User: How does a nanobody grip a surface that mixes exposed hydrophobic side chains with many acidic ones? It has to cover the former without burying the latter unpaired. The target is the IIA component of a mannose/fructose/sorbose family PTS system from Bacillota.

Target sequence: MLGIVIAAHGNLSEGFRSAAQVIFGFTDNMECVNLNLGDDVEALGSKINAAVDHVDQGDGVIVMTDLQNASPYNQSLLVTNQMEKERQDEVYVLSGLNMPMVLETINHQIIGTPFQEVADLVSYQGKEGVNIWHHSMNMADSYNDEIDF

Starting nanobody: QVQLVESGGGLVQAGGSLRLSCAASGFTSSRYVTAWFRRAPGKEREFVAAIINYGDRPYYTDSVKGRFTISRDHAKNTVSLQMNSLRPEDTAVYYCARGSRYVLVAFQEQYAYWGQGTRVTVSA

Modelled complex:
């Protein structure tokens, strides 16, 4: 089973897991790592490494982080770079996490998408899930969504 | 009345091709997931493929990847499953299903609407 780690500021990682459980009714093999005020950044790296080890079942691990070049992202890179070469190939680190990325990652985990394809597919859906609407966009409303909770 | 109607099933020899269609009517939402599930004799219903109607993102089970292609015709409000290089193991009743825009695509219980199914038989 694909492993999932969410590493982010504050309680954001747990918020994403909670929202996924509301929307899908399901999460599995997913660890949350938080960076709070006053936390030691080196301890953050150790938490990320432990989370990766916990979820690693031999099918690869996706580490999703909130902000590129922030501590959760940078510590994920550092931890991955310290792994043995074989393990490094089985870890992707993503930044700019949004809810579409979490949902897409879970779908690929369940259907068993080949690990080498997952990061690009998840990144693509993160971008596709972002849209701008303003009432002045007459022809931009080619899609009409049902409100869904 | 909300309906999903499958068509295009039949008898085909191994290595052959079939194209299934799912026509939808009576739906008010423009954002949805359409999926194909199949039930082989004596088996439970299993996920085959799905497509999200925004961005037309396809999902496949491993056993059909590279052989089956799911696609959507926006103008006709239909979803098609092109099945190539068919094998005897692909013999099943194929069901079209539709769910709201955010479902676990492989989980049949998350789909609210189902067609009656179309039979596909692949002979050796």
């Amino acid at each position: 089973m694909l492993g999932i780690v969410i590493a982010a500021h504050g309680n954001l990682s747990e918020g994403f897991r909670s929202a996924a459980q509301v929307i899908f009714g399901f999460t599995d093999n997913m660890e949350c790592v938080n960076l709070n005020l006053g936390d030691d950044v080196e301890a953050l790296g150790s938490k990320i490494n432990a989370a990766v080890d916990h979820v690693d079942q031999g099918d690869g691990v996706i580490v999703m982080t909130d902000l590129q070049n922030a501590s959760p992202y940078n510590q994920s890179l550092l931890v991955t770079n310290q792994m043995e070469k074989e393990r490094q190939d089985e870890v992707y680190v993503l930044s700019g996490l949004n809810m579409p990325m979490v949902l897409e990652t879970i779908n690929h985990q369940i259907i068993g998408t080949p690990f080498q394809e997952v990061a690009d597919l998840v990144s693509y859906q993160g971008k596709e899930g972002v849209n701008i609407w303003h009432h002045s966009m007459n022809m931009a409303d080619s899609y009409n969504d049902e409100i869904d909770f | 009345q909300v309906q999903l109607v499958e068509s295009g099933g039949g008898l085909v020899q191994a290595g052959g091709s079939l194209r299934l269609s799912c026509a939808a009517s009576g739906f008010t939402s423009s954002r949805y997931v359409t999926a194909w599930f199949r039930r082989a004799p004596g088996k439970e219903r299993e996920f085959v493929a799905a497509i999200i109607n925004y961005g037309d993102r396809p999902y496949y089970t491993d056993s059909v990847k590279g052989r089956f292609t799911i696609s959507r015709d926006h103008a006709k409000n239909t979803v098609s499953l092109q099945m190539n290089s068919l094998r005897p193991e692909d013999t099943a009743v194929y069901y079209c299903a539709r769910g709201s825009r955010y479902v676990l695509v492989a989980f049949q219980e998350q789909y609210a609407y189902w067609g009656q199914g179309t039979r596909v038989t692949v002979s050796a």

Expert: That depends on where each side chain lands. The structures and binding effects here are a prediction model's presumably reasonable guesses, not measurements. Each step is compared with the baseline, the best design so far, and numbering is sequential along each chain.

User: What does R31K do? In the binder's CDR1, Arg31 rests against target Asp145.

Expert: It is predicted to be tolerated, with no real change, so the baseline stays. Lys31 finds no lasting partner, which suggests the Asp145 contact is worth little.

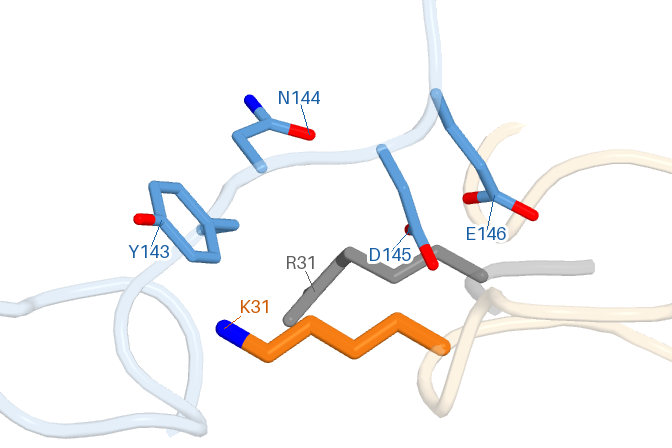
R31K near target Asn144 and Asp145, with the old side chain gray, the new one orange and target residues blue. These views use one predicted model apiece and draw its polar contacts as dashes; only those that persist from model to model count as bonds in the text.

User: And R57K with R101L? CDR2's Arg57 lies against target Leu121, while CDR3's Arg101 grazes target Asp148.

Expert: This pair is predicted to be damaging and is dropped. No reliable binding arrangement emerges, so contacts cannot explain it. Removing a positive charge beside an acidic surface may contribute.

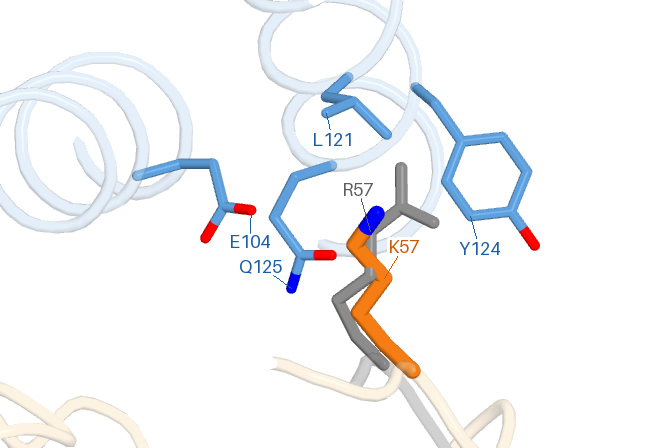
R57K near target Glu104, Leu121 and Gln125.

User: What about S30R with I52R? Ser30 in CDR1 touches target Asn144, and Ile52 in CDR2 just reaches target Gln125.

Expert: The step is predicted to be advantageous and becomes the baseline. Arg52 forms a salt bridge with target Glu104 and leans on Gln125, while Arg30 only brushes Asn144. Binder Arg31 and Arg57 gain salt bridges to target Glu128 and Glu117, although binder Ser100 and Gln110 lose hydrogen bonds. Better charge pairing is the likely reason, but neither mutation is isolated.

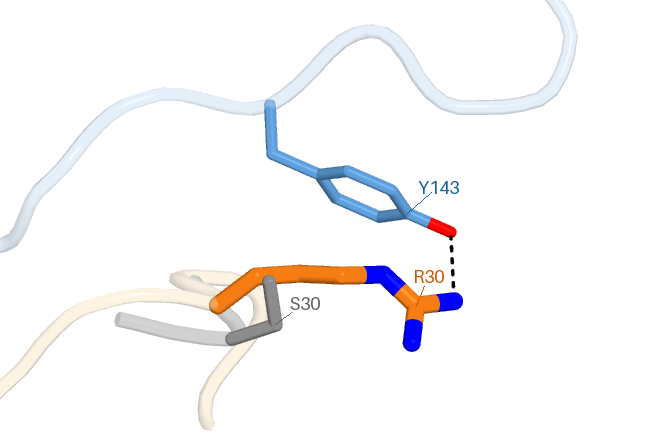
S30R near target Tyr143, with the old binder overlaid on the new pose.

User: In CDR3, Ser100 contacts target Ile147, and Gln110 skims target Ile23 and Phe24. How do S100E and Q110Y fare?

Expert: They are predicted to be damaging, and neither stays. Tyr110 meets target Phe24 and hydrogen-bonds to its backbone, but Glu100 has no stable partner, and binder Arg52 and Tyr54 lose interactions with target Gln125. The acidic target may repel the added carboxylate.

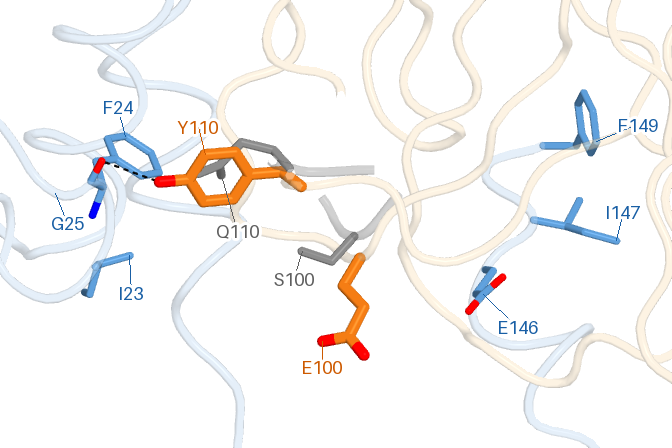
Q110Y and S100E with target Phe24, Glu146 and Ile147.

User: Binder Ser29 makes only glancing contact with target Asn144. What happens with S29K?

Expert: The prediction is that it is tolerated without gain, leaving the baseline alone. Lys29 reaches target Asp145, while binder Tyr54 stops packing against target Gln125, perhaps an even trade.

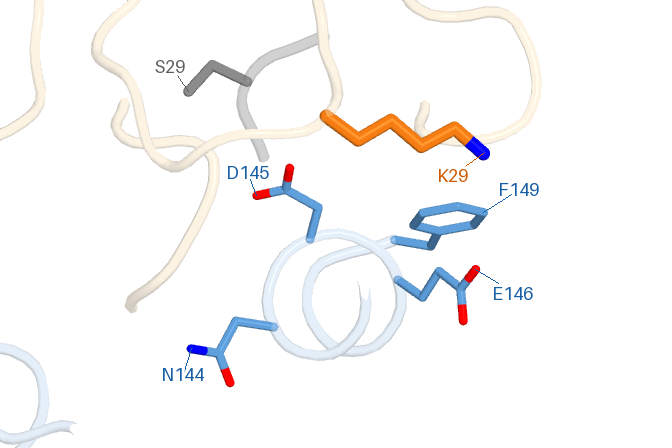
S29K beside target Asn144 and Asp145.

User: Consider Y102H with Y113F in CDR3. Tyr102 sits against target Pro100, Leu103 and Phe149, whereas Tyr113 has no regular target contact.

Expert: These are predicted to be severely damaging and are discarded. The binder cannot be placed reliably. Smaller, more polar histidine may cover that hydrophobic patch poorly, though Y113F could share the blame.

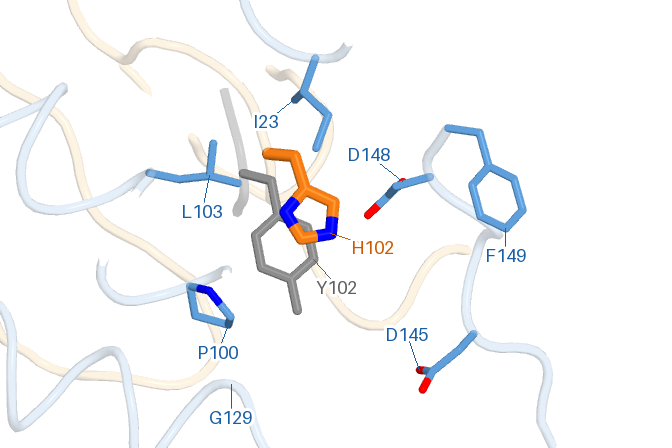
Y102H among target Pro100, Leu103 and Phe149.

User: What of S29K, G55I, R57L and Y113L together? Binder Ser29 grazes target Asn144, and Gly55's backbone hydrogen-bonds to target Tyr124. Binder Arg57 pairs with target Glu117 and touches Leu121, while binder Tyr113 has no partner.

Expert: The combination is predicted to be damaging, so the baseline holds. Ile55 and Leu57 contact target Tyr124 and Leu121, but the hydrogen bond and salt bridge disappear, as does packing against target Gln125. Lys29 and Leu113 engage nothing steadily. Hydrophobic contact seems a poor substitute for those polar links.

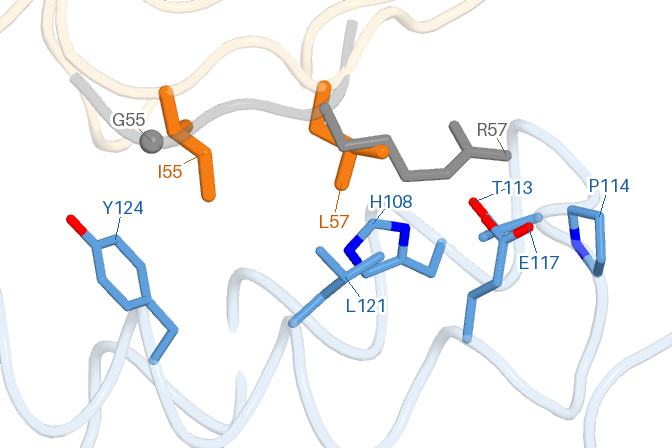
R57L and G55I with target Glu117, Leu121 and Tyr124.

User: And V105Y? CDR3's Val105 touches target Ile111 and makes a backbone hydrogen bond to target Asn107.

Expert: Tyrosine is predicted to be damaging, so valine remains. Tyr105 keeps both interactions and adds a hydrogen bond to target Glu104, yet binder Phe47 and Tyr54 lose their packing against target Ile111 and Gln125. The larger ring probably unsettles its neighbours.

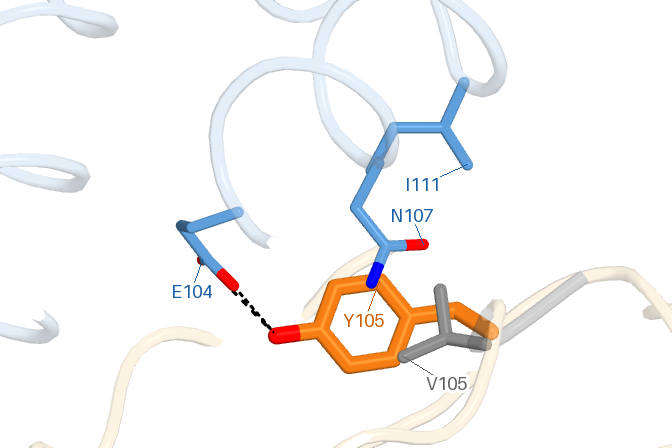
V105Y near target Glu104, Asn107 and Ile111.

User: How about Y54R, D56G, V103I and L104A? In CDR2, Tyr54 contacts target Tyr124, Gln125 and Glu128, hydrogen-bonding to Gln125, and Asp56 has no partner. In CDR3, Val103's backbone bonds to target Asn107, and Leu104 covers target Phe24, Phe26, Asn107 and Ile110.

Expert: Together they are predicted to be advantageous, and all enter the baseline. Ile103 keeps the backbone bond, Ala104 still meets both phenylalanines, and binder Gln110 regains its bond to target Phe24's backbone. Arg54 and Gly56 hardly reach the target, and binder Val105 leaves target Ile111. Contacts do not readily explain the gain; a more positive CDR2 might.

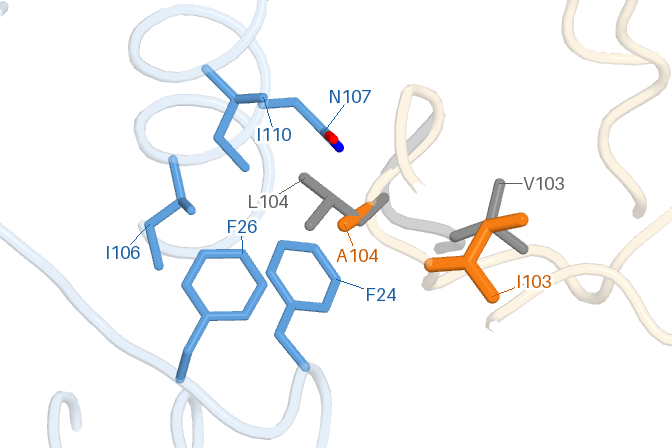
L104A and V103I with target Phe24, Phe26 and Asn107.

User: Take R31N, R52H, Y102T and I103L. Binder Arg31 now skims target Glu128, Arg52 pairs with target Glu104, Tyr102 covers target Pro100 and Leu103, and Ile103's backbone bonds to target Asn107. What follows?

Expert: This set is predicted to be strongly damaging and is rejected. There is no trustworthy pose to inspect. Losing two arginines and an aromatic ring could remove both charge pairing and packing, but the effects cannot be separated.

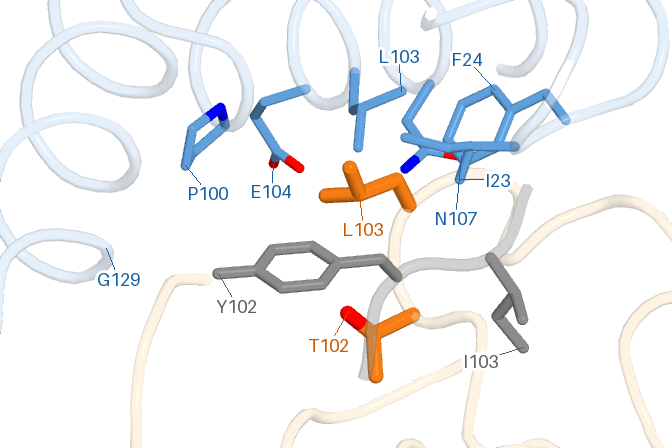
I103L and Y102T overlaid on the earlier pose, near target Pro100, Leu103 and Asn107.

User: What do S29F and V33I do in CDR1? Ser29 lightly touches target Asp148, and Val33 has no consistent target contact.

Expert: They are predicted to be advantageous and are carried forward. Neither new residue holds the target steadily, and framework Phe47 loses target Ile111, so contacts offer no explanation. The larger side chains may help shape the loop.

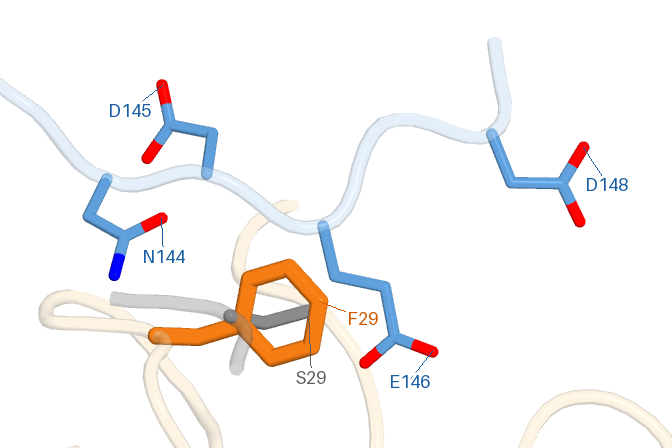
S29F near target Asn144 and Asp148.

User: And R31N, S100N, A104L and Y113H? Binder Arg31 forms a salt bridge with target Glu128, and Ala104 meets target Phe24 and Phe26. Binder Ser100 and Tyr113 lack steady partners.

Expert: That step is predicted to be highly damaging, so none is kept. The binder shifts, the Glu128 bridge goes, and binder Ile103 and Val105 lose their backbone bonds to target Asn107. Leu104 bonds there instead, Asn100 touches target Ile147, and CDR1 gains hydrogen bonds to target Asp145 and Glu146. These apparently cannot repay a CDR3 that has slipped out of register.

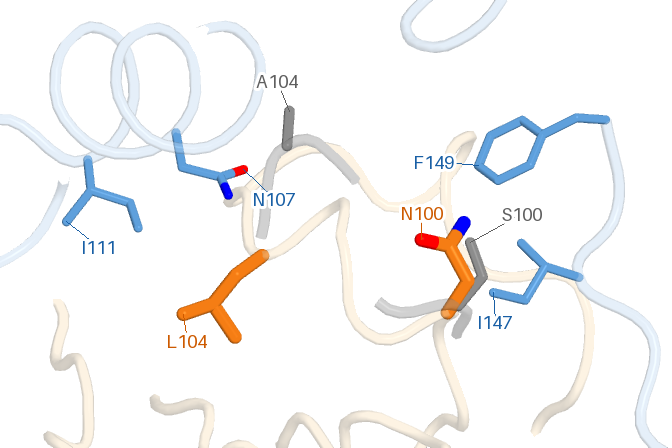
A104L and S100N near target Asn107 and Ile147, with the old binder overlaid on the new pose.

User: Binder Arg30 rests on target Asn144, and Ala106 brushes target Ile110 and Ile111. What about R30Y with A106L?

Expert: The pair is predicted to be very damaging, and the baseline stands. Without a dependable pose, the cause is uncertain: leucine may crowd the target helix, or the lost charge may matter.

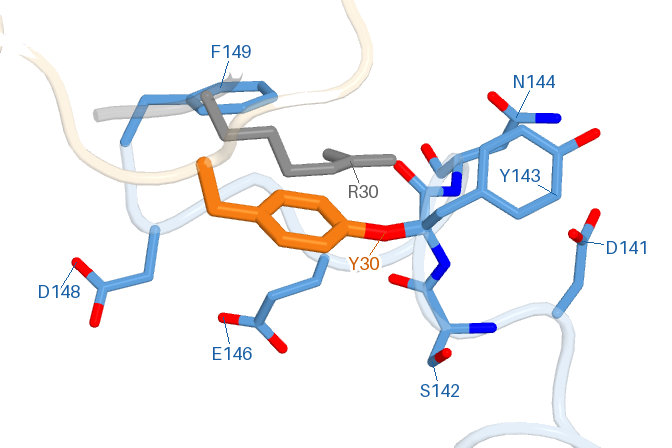
R30Y near target Asp141 and Asn144.

User: How does A104L do alongside F107I? Binder Ala104 touches target Phe24 and Phe26, while binder Phe107 lies against target Phe26 and Ile110.

Expert: It is predicted to be damaging in this pairing, and both are dropped. Leu104 reaches the same rings as alanine, but Ile107 only grazes target Ile110, and binder Gln110 loses its hydrogen bond. Lost aromatic packing is a plausible cause, though leucine is not cleared.

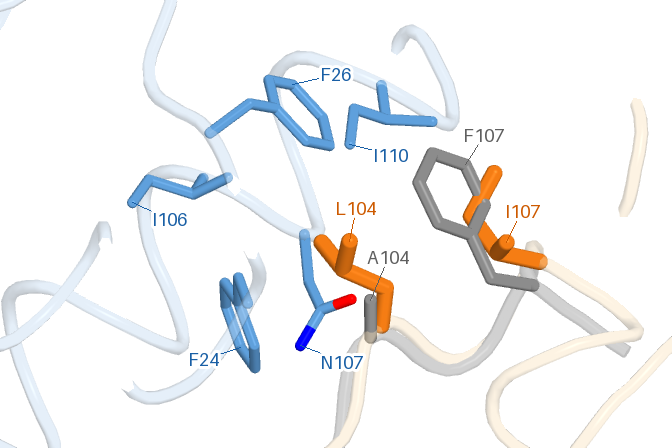
A104L and F107I with target Phe24, Phe26 and Ile110.

User: What about G55S alone? Binder Gly55 now sits at the edge of target Tyr124 and Gln125.

Expert: Serine is predicted to be damaging, so glycine stays. Ser55 scarcely contacts the target, the salt bridges from binder Arg31 and Arg57 vanish, and binder Arg101 loses its bond to target Glu128's backbone. Glycine may permit a close fit or turn, consistent with the step containing G55I.

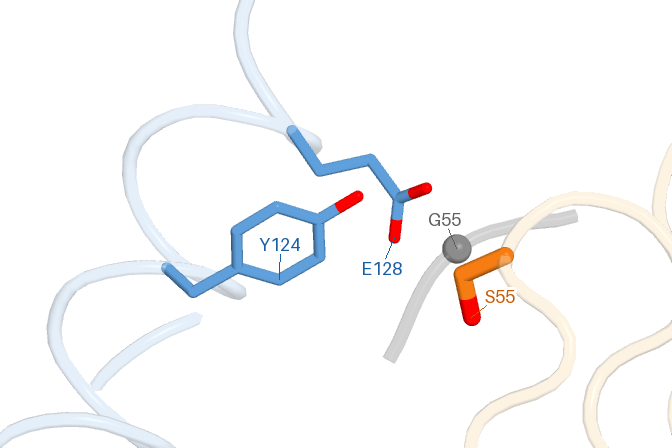
G55S beside target Tyr124 and Glu128.

User: And F29L with R30S? Binder Phe29 has no stable partner, while Arg30 contacts target Asn144.

Expert: These are predicted to be tolerated, about level with the baseline, which is retained. Leu29 remains unengaged, and Ser30 skims target Ser142 and Asp145. This hints that I52R mattered more than S30R when they arrived together.

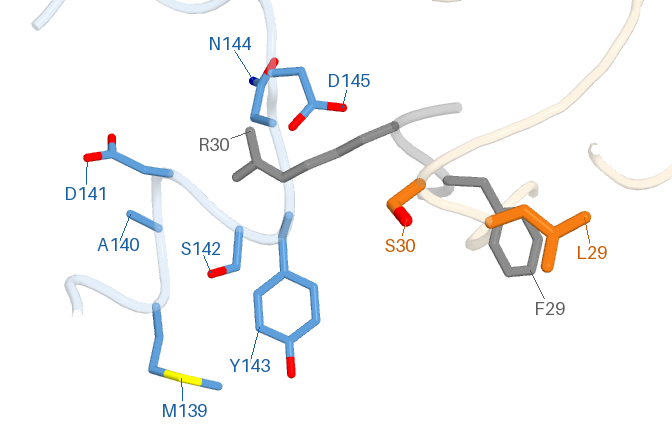
R30S and F29L near target Ser142, Asn144 and Asp145.

User: Binder Ser100 has no lasting target contact. What does S100G do?

Expert: The mutation is predicted to be advantageous and joins the baseline. Gly100 has no steady contact either, so the benefit is presumably indirect, perhaps backbone freedom that lets CDR3 settle.

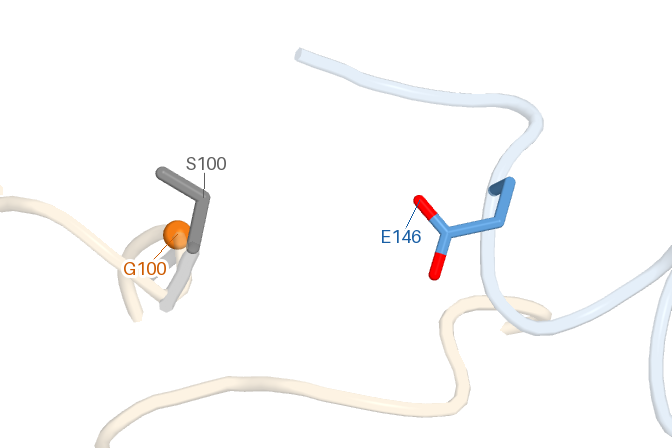
S100G near target Glu146.

User: Which design is best overall?

Expert: The one carrying S29F, S30R, V33I, I52R, Y54R, D56G, S100G, V103I and L104A. It is predicted to be far better than the start, with a confidently modelled interface.

Final sequence: QVQLVESGGGLVQAGGSLRLSCAASGFTFRRYITAWFRRAPGKEREFVAAIRNRGGRPYYTDSVKGRFTISRDHAKNTVSLQMNSLRPEDTAVYYCARGGRYIAVAFQEQYAYWGQGTRVTVSA

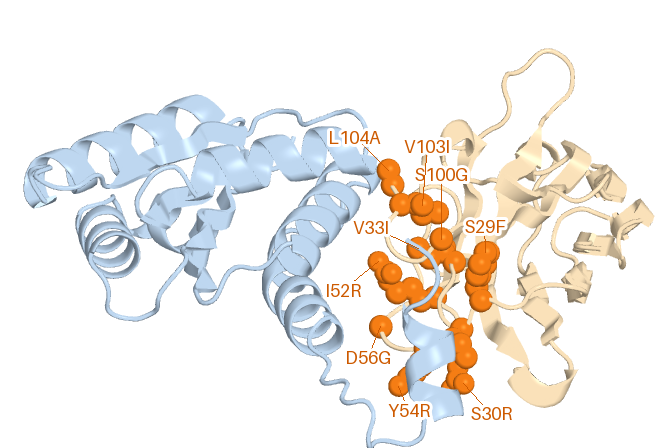
The whole final complex, with the target pale blue, the binder pale orange and side chains that differ from the start as orange spheres.

User: What does this target want from a binder?

Expert: The predictions favor arginines facing its acidic residues. Binder Arg31, Arg52 and Arg57 pair with target Glu128, Glu104 and Glu117, respectively. Binder Arg30 and Arg54 also reach target Asp145, though Arg30 appears replaceable.

They also favor aromatic rings on the hydrophobic patches: binder Tyr102 on target Pro100 and Leu103, binder Phe107 on target Phe26 and Ile110, and binder Tyr59 on target His108 and Ile111. The backbones of binder Ile103 and Val105 hold target Asn107, while a small Ala104 suffices against target Phe24 and Phe26.

Glycine is preferred at binder positions 55 and 100, and tyrosine is best avoided at 105. Less certainly, since those mutations come in groups, the predictions disfavor an acid at 100, added bulk at 106, and giving up the rings at 102 and 107 or the arginines at 52 and 57.